Q: What are the two sequences?

A: The target is a Sphingomonadaceae protein annotated "polyketide cyclase / dehydrase and lipid transport", possibly a single domain of it: MPAIKKHAQATINRSADDIWARIGNFADISWIPGTEPQNCTMNGNLRSVTKDAWSFNLVQRLTEHDDKRHTYSYDLPEPISFESIAGPGKIVHVLNGTLTVTPTGESQSHVTWDLEAEDFIAGGAFVEYQLALDTVKAELEG

The starting design is a 79-residue minibinder: MRYRYINDPAARFAVFLALADLGVSDDDIVAILKEFFVASQEPGREYYFRPRYERPDGRRPKRLDIYTADGVLEKEISR

The predicted pose of the binder on its target:
């Protein structure tokens, strides 16, 4: 499946360790806007996210996690139907993500969230990723 | 169909699709969602995004309306 790449990023005035403590646990999505810890369950390397009103589960598979390098990556183990919100034929087959924190100073770091996804999902995923990075920046710096 | 845009990632994706169909850039969509997400952090403030269509085809929205929880039209975004 052809996929396109998108790149979200933010500079956060905190150490990489402090940022990673907040965002570096794949099982903890509470830093992402509109999510709660109870919305997320783990089965091995599979993260399942759902909310009461959703018609589907978002299941993502952790493929790499390195706390020393401050990075983790994930993909889709199975295609996800977005038809209930995006219309007929909108099935997501590819949604790969990599989140990385890179120190740029003692109290400053760059956070990058790279994604690779089919064209129809890539923009929406980028918007969510960038919104989440902007939100956690505000949280950590406030 | 009403969307509970700011507190629900699936609803935000539906809003993204509507805004993209209206020709709004990804960066501008981030700015719009960020504005209403920040505003919605105040107690009792919730916003609903509703795409509006022009018949007869109904494929692409003509505009996106943003309402307060009380039903007051806060913003219109059109082509």
């Amino acid at each position: 499946m052809p996929a396109i790449k998108k790149h979200a990023q933010a500079t956060i005035n905190r150490s990489a360790d402090d940022i990673w403590a907040r965002i570096g646990n794949f099982a903890d999505i509470s830093w992402i806007p509109g999510t709660e810890p109870q919305n997320c369950t783990m089965n091995g390397n599979l993260r399942s996210v759902t909310k009461d009103a959703w018609s589907f589960n978002l299941v993502q598979r952790l493929t790499e996690h390195d706390d020393k390098r401050h990075t983790y990556s994930y993909d889709l183990p199975e295609p996800i139907s977005f038809e209930s919100i995006a219309g007929p034929g909108k099935i997501v087959h590819v949604l790969n993500g990599t989140l990385t924190v890179t120190p740029t100073g003692e109290s400053q770091s760059h956070v990058t969230w790279d994604l690779e996804a089919e064209d129809f999902i890539a923009g929406g995923a980028f918007v969510e990723y960038q919104l989440a990075l902007d939100t956690v920046k505000a949280e950590l710096e406030g | 169909m009403r969307y509970r845009y700011i507190n629900d990632p699936a609803a935000r994706f539906a809003v993204f699709l509507a805004l993209a169909d209206l020709g709004v850039s990804d960066d501008d969509i981030v700015a719009i969602l960020k504005e209403f997400f920040v505003a919605s952090q105040e107690p009792g403030r919730e916003y609903y995004f509703r795409p509006r269509y022009e018949r007869p085809d109904g494929r692409r929205p003509k505009r996106l309306d943003i309402y307060t929880a009380d039903g007051v039209l806060e913003k219109e975004i059109s082509r």

Q: Where is the site?

A: It covers a helical stretch of the target from F120 to T135, the strand residue K6, and loops around P33, W54 and I85. The binder faces it mainly with two helices. All structures and binding outcomes here are predicted from modeled complexes, not measured.

Q: The binder's F16, in helix 1, rests against the target's G123, G124 and V127. What consequence does F16L have for binding?

A: Predicted binding becomes weaker, and the mutant cannot be placed reliably on the target. Glycines leave a flat patch on a helix, which a ring probably covers better than leucine does.

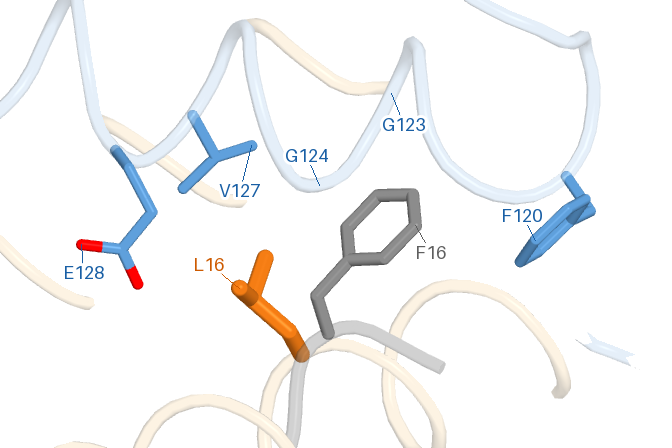
F16L near the target's G123, G124 and V127, with the old side chain gray, the new one orange and target residues blue. Dashes in these pictures mark polar contacts in a single prediction; the discussion ignores those that don't recur across predictions.

Q: Suppose F13D were present, replacing a helix 1 ring that touches the target's I85, I121 and G124. Would the binder become poorer?

A: Yes, far poorer in the prediction, with no dependable docked structure. Burying a charge among these nonpolar residues is likely costly.

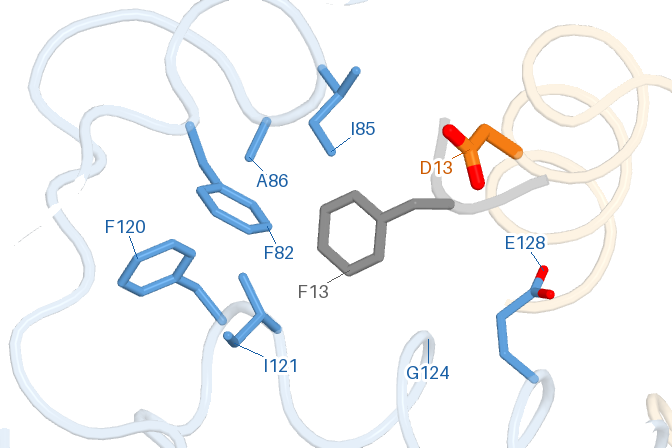
F13D near the target's I85, I121 and G124.

Q: The binder's R12, in helix 1, hydrogen-bonds to the target's P33 backbone, forms a salt bridge with E128, and lies against both and L131. Is binding lost with R12L?

A: Yes, predicted binding declines. Leucine makes no lasting contact, though the binder's P9 picks up the target's K51. Losing arginine's polar links probably explains the decline.

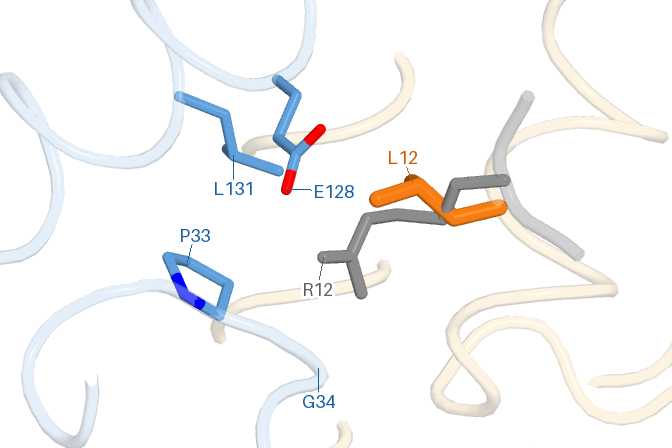
R12L near the target's P33, E128 and L131.

Q: The binder's K75, in strand 3, has no regular contact with the target. Does K75F tend to improve or spoil binding?

A: It tends to spoil it in the model. Phenylalanine also stays off the target, so the contacts offer no explanation.

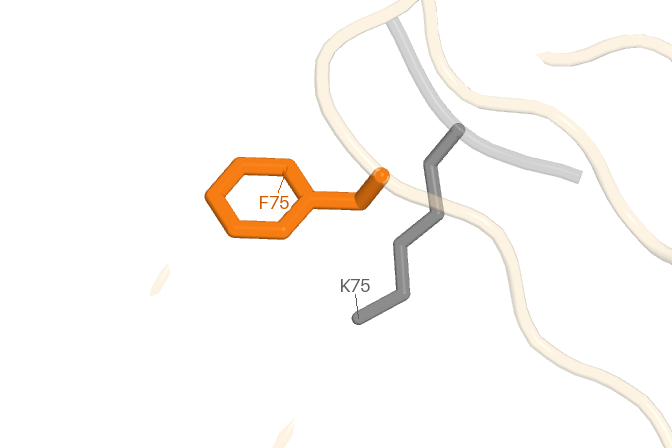
K75F, with no target residue near enough to draw.

Q: Back at the binder's F13, beside the target's I85, I121 and G124, is the F13H mutant a weaker or stronger partner?

A: Weaker, the prediction suggests, and its placement is uncertain. Histidine keeps a ring but is probably too polar for this patch.

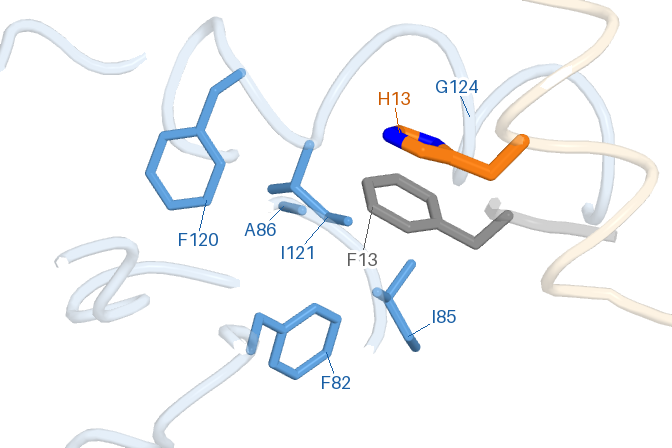
F13H near the target's I85, I121 and G124.

Q: What does R12Y do, replacing the binder arginine that links the target's P33 and E128?

A: Computed binding becomes weaker, and no trustworthy arrangement emerges. Tyrosine can donate a hydrogen bond, but it lacks the positive charge that presumably suits E128.

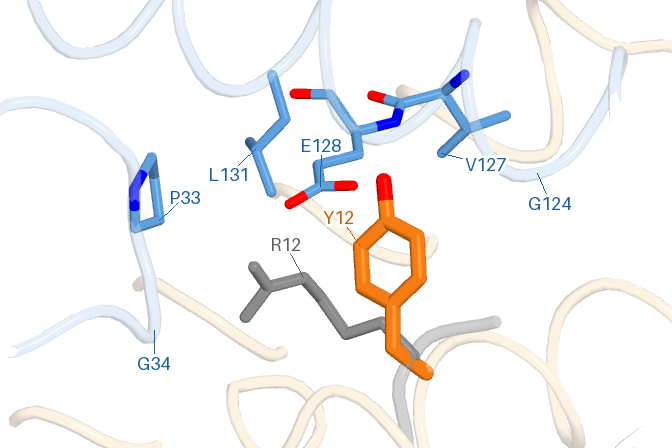
R12Y near the target's P33, E128 and L131.

Q: The binder's D26, in helix 2, forms a salt bridge with the target's K6 and touches F126. Would D26E make a poorer binder?

A: No, it is predicted to make a better one, and this mutant becomes the running best. Glutamate keeps both contacts. Its extra length may ease the reach to K6, though the contacts alone do not show why it helps.

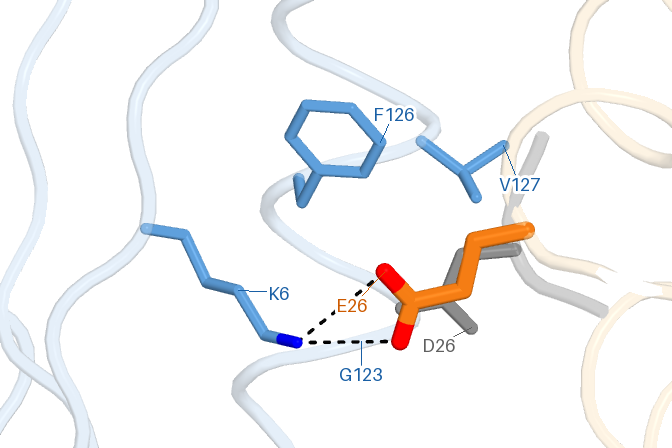
D26E near the target's K6 and F126.

Q: The binder's V30, also in helix 2, meets the target's V127 and Q130. Is binding lost with V30L?

A: No, the model shows a gain, so V30L joins D26E in the running best. Leucine also reaches the target's L131, while the binder's E26 leaves F126 and its I29 leaves V127. Leucine may fit this surface better, and it generally favors helices more than valine does.

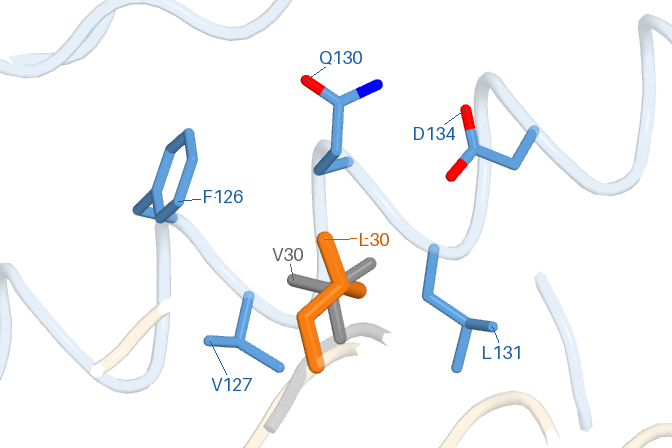
V30L near the target's V127, Q130 and L131.

Q: The binder's D8 hydrogen-bonds to the target's W54, P9 touches G34 and W54, and L30 meets V127, Q130 and L131. The binder's loop residue E54 is off the interface. Does D8L/P9A/L30I/E54P improve or spoil binding?

A: It spoils predicted binding badly. Positions 8 and 9 lose their contacts, I30 trades the target's L131 for F126, and P54 stays clear. Releasing the target's W54 is a plausible cause, but no replacement can be singled out.

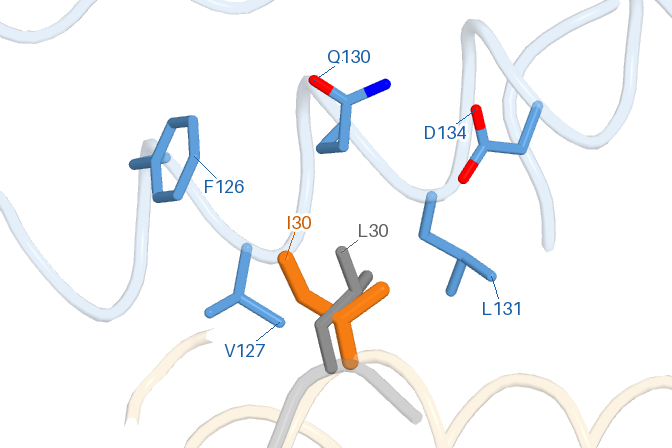
L30I near the target's F126, V127, Q130 and L131.

Q: The binder's D8 sits in the loop before helix 1, bonded to the target's W54. Is the D8E mutant a weaker or stronger partner?

A: Weaker, by the prediction. Glutamate lies against the target's K51 and gives up the hydrogen bond, which seems to depend on aspartate's shorter reach.

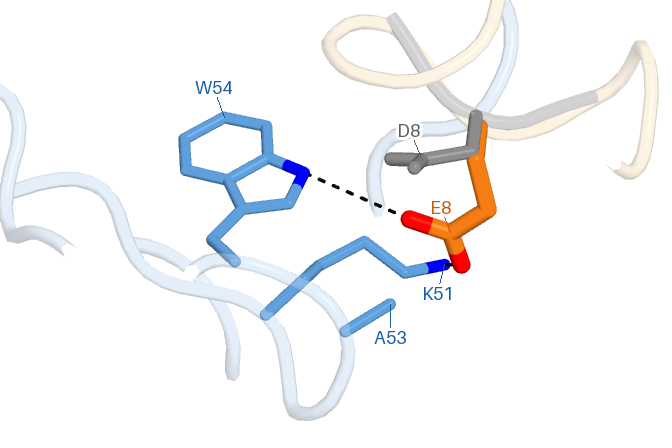
D8E near the target's K51 and W54.

Q: The binder's N7 grazes the target's G34 and K51. F13 now touches F82 as well as I85, I121 and G124, F16 covers G123, G124 and V127, and F37 in helix 2 meets P33. What follows from N7D/F13I/F16L/F37L?

A: Predicted binding becomes much weaker. D7 grazes only G34, I13 loses I121 and G124, and L16 loses G123, while L37 adds L131. The binder's D8 and P9 release W54 and its R12 stops resting on P33, although E26 and I29 regain their contacts. Shrinking two neighboring rings may loosen helix 1, and F16L is unfavorable even alone.

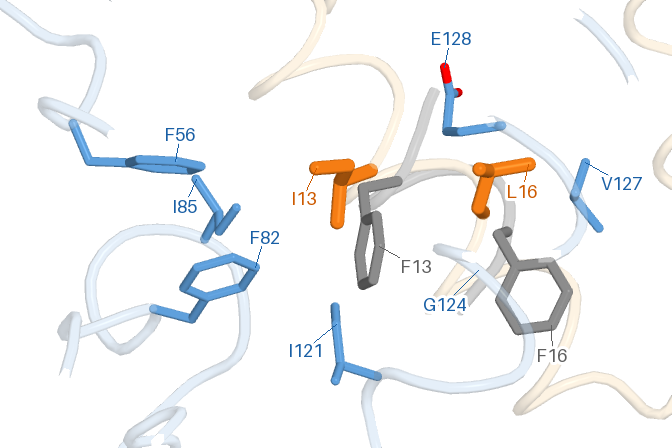
F13I and F16L near the target's F82, I85, G124 and V127.

Q: The binder's P9 touches the target's G34 and W54, F13 sits by I85 and I121, L30 by V127 and L131, and F37 by P33. Would P9W/F13L/L30M/F37R make a poorer binder?

A: Yes, a far poorer one in the model. W9 meets the target's T35, K51, F56 and I85 instead, L13 keeps the old contacts, M30 trades L131 for F126, and R37 adds L131. The binder's A10 gains K51 and I85, but R12 rests less on P33 and K34 less on D134. Bulky tryptophan may shift helix 1, though its effect is not isolated.

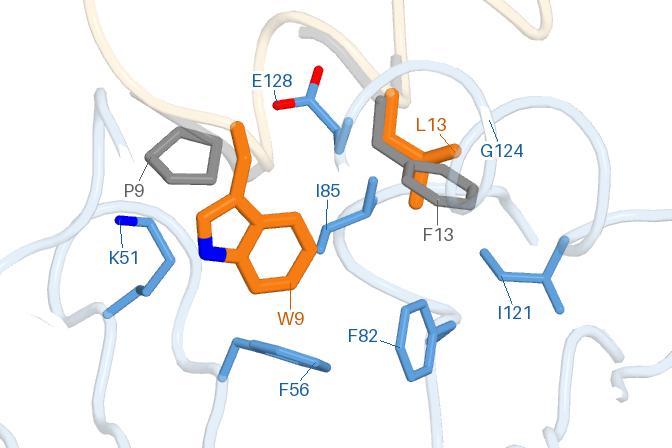
P9W and F13L near the target's K51, F56, I85 and I121.

Q: The binder's F13 touches the target's F82, I85, I121 and G124, and F37 touches P33, while A20 and F36 lie off the interface. Is binding lost with F13I/A20S/F36Y/F37Y?

A: No, predicted binding improves, and all four enter the running best. I13 trades F82 for E128, Y37 adds L131, and the binder's E26 regains F126. S20 and Y36 stay off the target. Isoleucine may fit well while the binder keeps F16, but the credit cannot be divided.

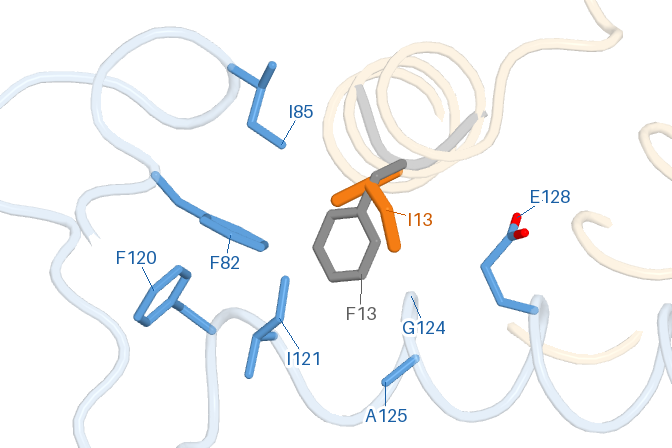
F13I near the target's I85, I121, G124 and E128.

Q: The binder's R12 still links the target's P33 and E128. Does R12T improve or spoil binding?

A: It spoils it severely, according to the model. Threonine only brushes G124, V127 and E128, and is probably too short to bridge the gap. The binder's I13 loses I85 and E128, and L17 loses A86. New contacts from N7, P9 and I13 apparently do not compensate.

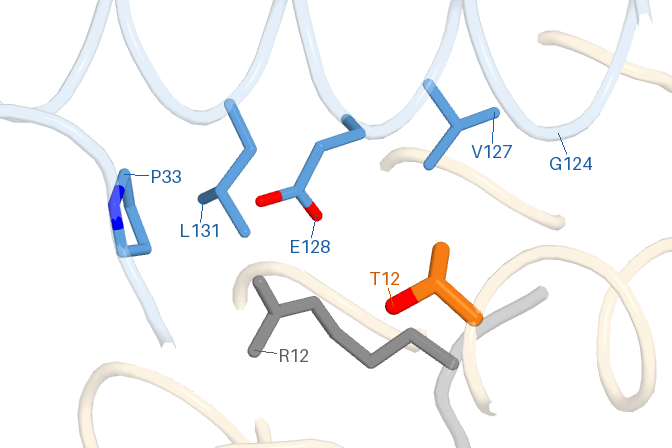
R12T near the target's P33, V127 and E128.

Q: The binder's N7 grazes the target's P33, G34 and K51, I13 sits by I85 and I121, L17 touches A86, and E26 pairs with K6. Is N7L/I13Y/L17I/E26K a weaker or stronger partner?

A: Much weaker, the prediction indicates. L7 loses K51, Y13 adds F82 and A125, and I17 keeps A86. The binder's K26 now puts a positive charge beside the target's K6. That repulsion is a likely contributor, though not tested alone.

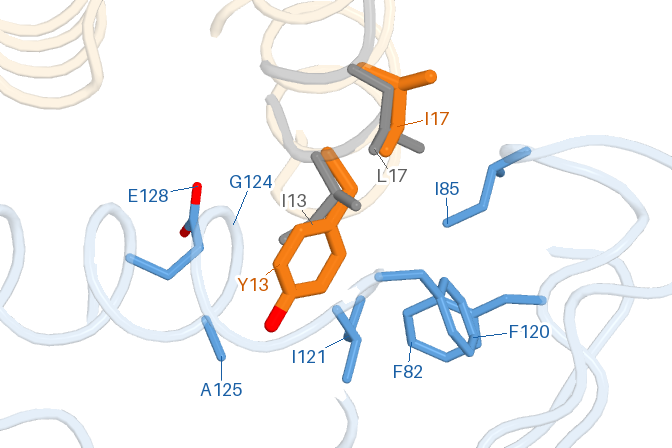
I13Y and L17I near the target's F82, I85, I121 and A125.

Q: The binder's I13 touches the target's I85, I121, G124 and E128, E26 meets K6 and F126, L30 meets V127 and Q130, and Y37 meets P33 and L131. What does I13F/E26D/L30V/Y37F do?

A: Computed binding becomes much weaker. F13 loses E128, F37 trades L131 for T135, and the binder's I29 regains V127. D26 and V30 keep the same partners. This mutant is the starting design plus A20S/F36Y, which suggests that the four reverted positions together supply much of the gain.

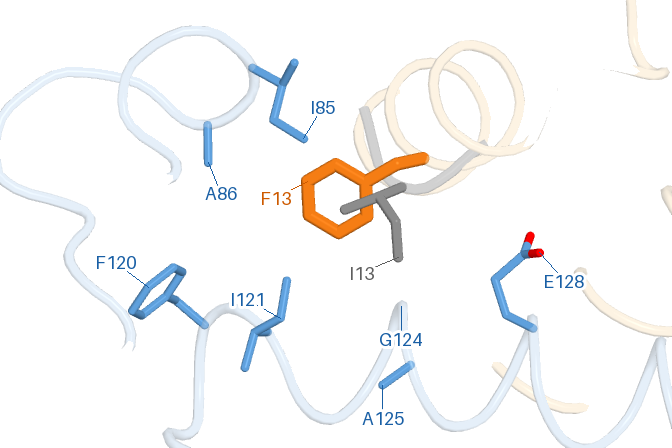
I13F near the target's I85, I121, G124 and E128.

Q: Suppose R12N replaced the binder arginine that meets the target's P33, E128 and L131. Would the binder become poorer?

A: Yes, far poorer as modeled. Asparagine hydrogen-bonds to E128 but has no salt bridge and misses P33 and L131. The binder's I13 loses E128, while Y37 adds T135. Polarity without arginine's length and charge seems insufficient.

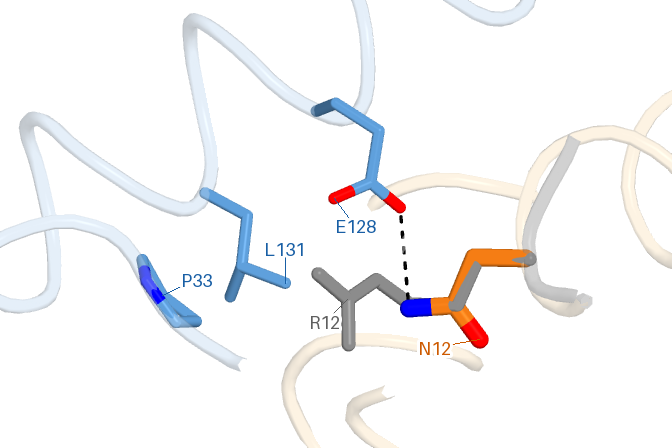
R12N near the target's P33, E128 and L131.

Q: The binder's I13 sits by the target's I85 and I121, L17 touches A86, K34 in helix 2 meets L131 and pairs with D134, and Y37 meets P33 and L131. Is binding lost with I13V/L17E/K34R/Y37L?

A: Yes, predicted binding falls sharply. V13 keeps only I85, E17 merely skims F120, and the binder's R12 no longer rests on P33 and L131. R34 retains the salt bridge and L37 keeps its partners. Thinner nonpolar contact along helix 1 is a plausible cause, though these replacements are not separated.

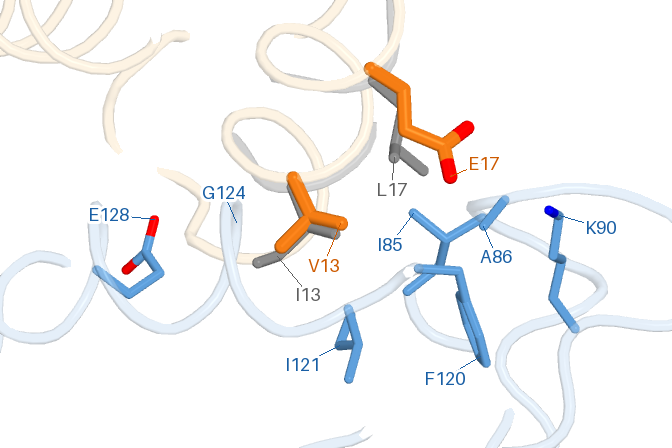
I13V and L17E near the target's I85, A86, F120 and I121.

Q: Which design is best overall?

A: The one carrying F13I/A20S/D26E/V30L/F36Y/F37Y. It is predicted to bind far better than the start, with a confidently modeled interface: MRYRYINDPAARIAVFLALSDLGVSEDDILAILKEYYVASQEPGREYYFRPRYERPDGRRPKRLDIYTADGVLEKEISR

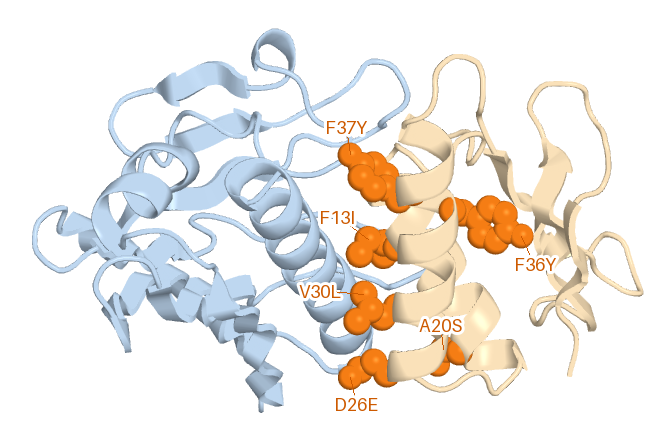
The final complex, with the target pale blue, the binder pale orange and side chains differing from the start as orange spheres.

Q: What does this target want from a binder?

A: In and just before helix 1, the predictions favor arginine at 12 to link the target's P33 and E128, phenylalanine at 16 over G123 and G124, and aspartate at 8 for W54. They favor a nonpolar side chain at 13 against I85 and I121. Isoleucine serves there in the best design, though it is only tested in combination.

In helix 2 they favor glutamate at 26 opposite the target's K6, and leucine at 30 against V127 and Q130. With less direct evidence, the best design also has P9 by the target's W54, L17 by A86, K34 paired with D134, and Y37 against P33 and L131.

The predictions argue against replacing the binder's R12, shrinking F16, lengthening D8, or putting a charged or polar residue at 13. A positive charge facing the target's K6 also looks risky, and even replacements away from the interface, such as K75F, can weaken predicted binding.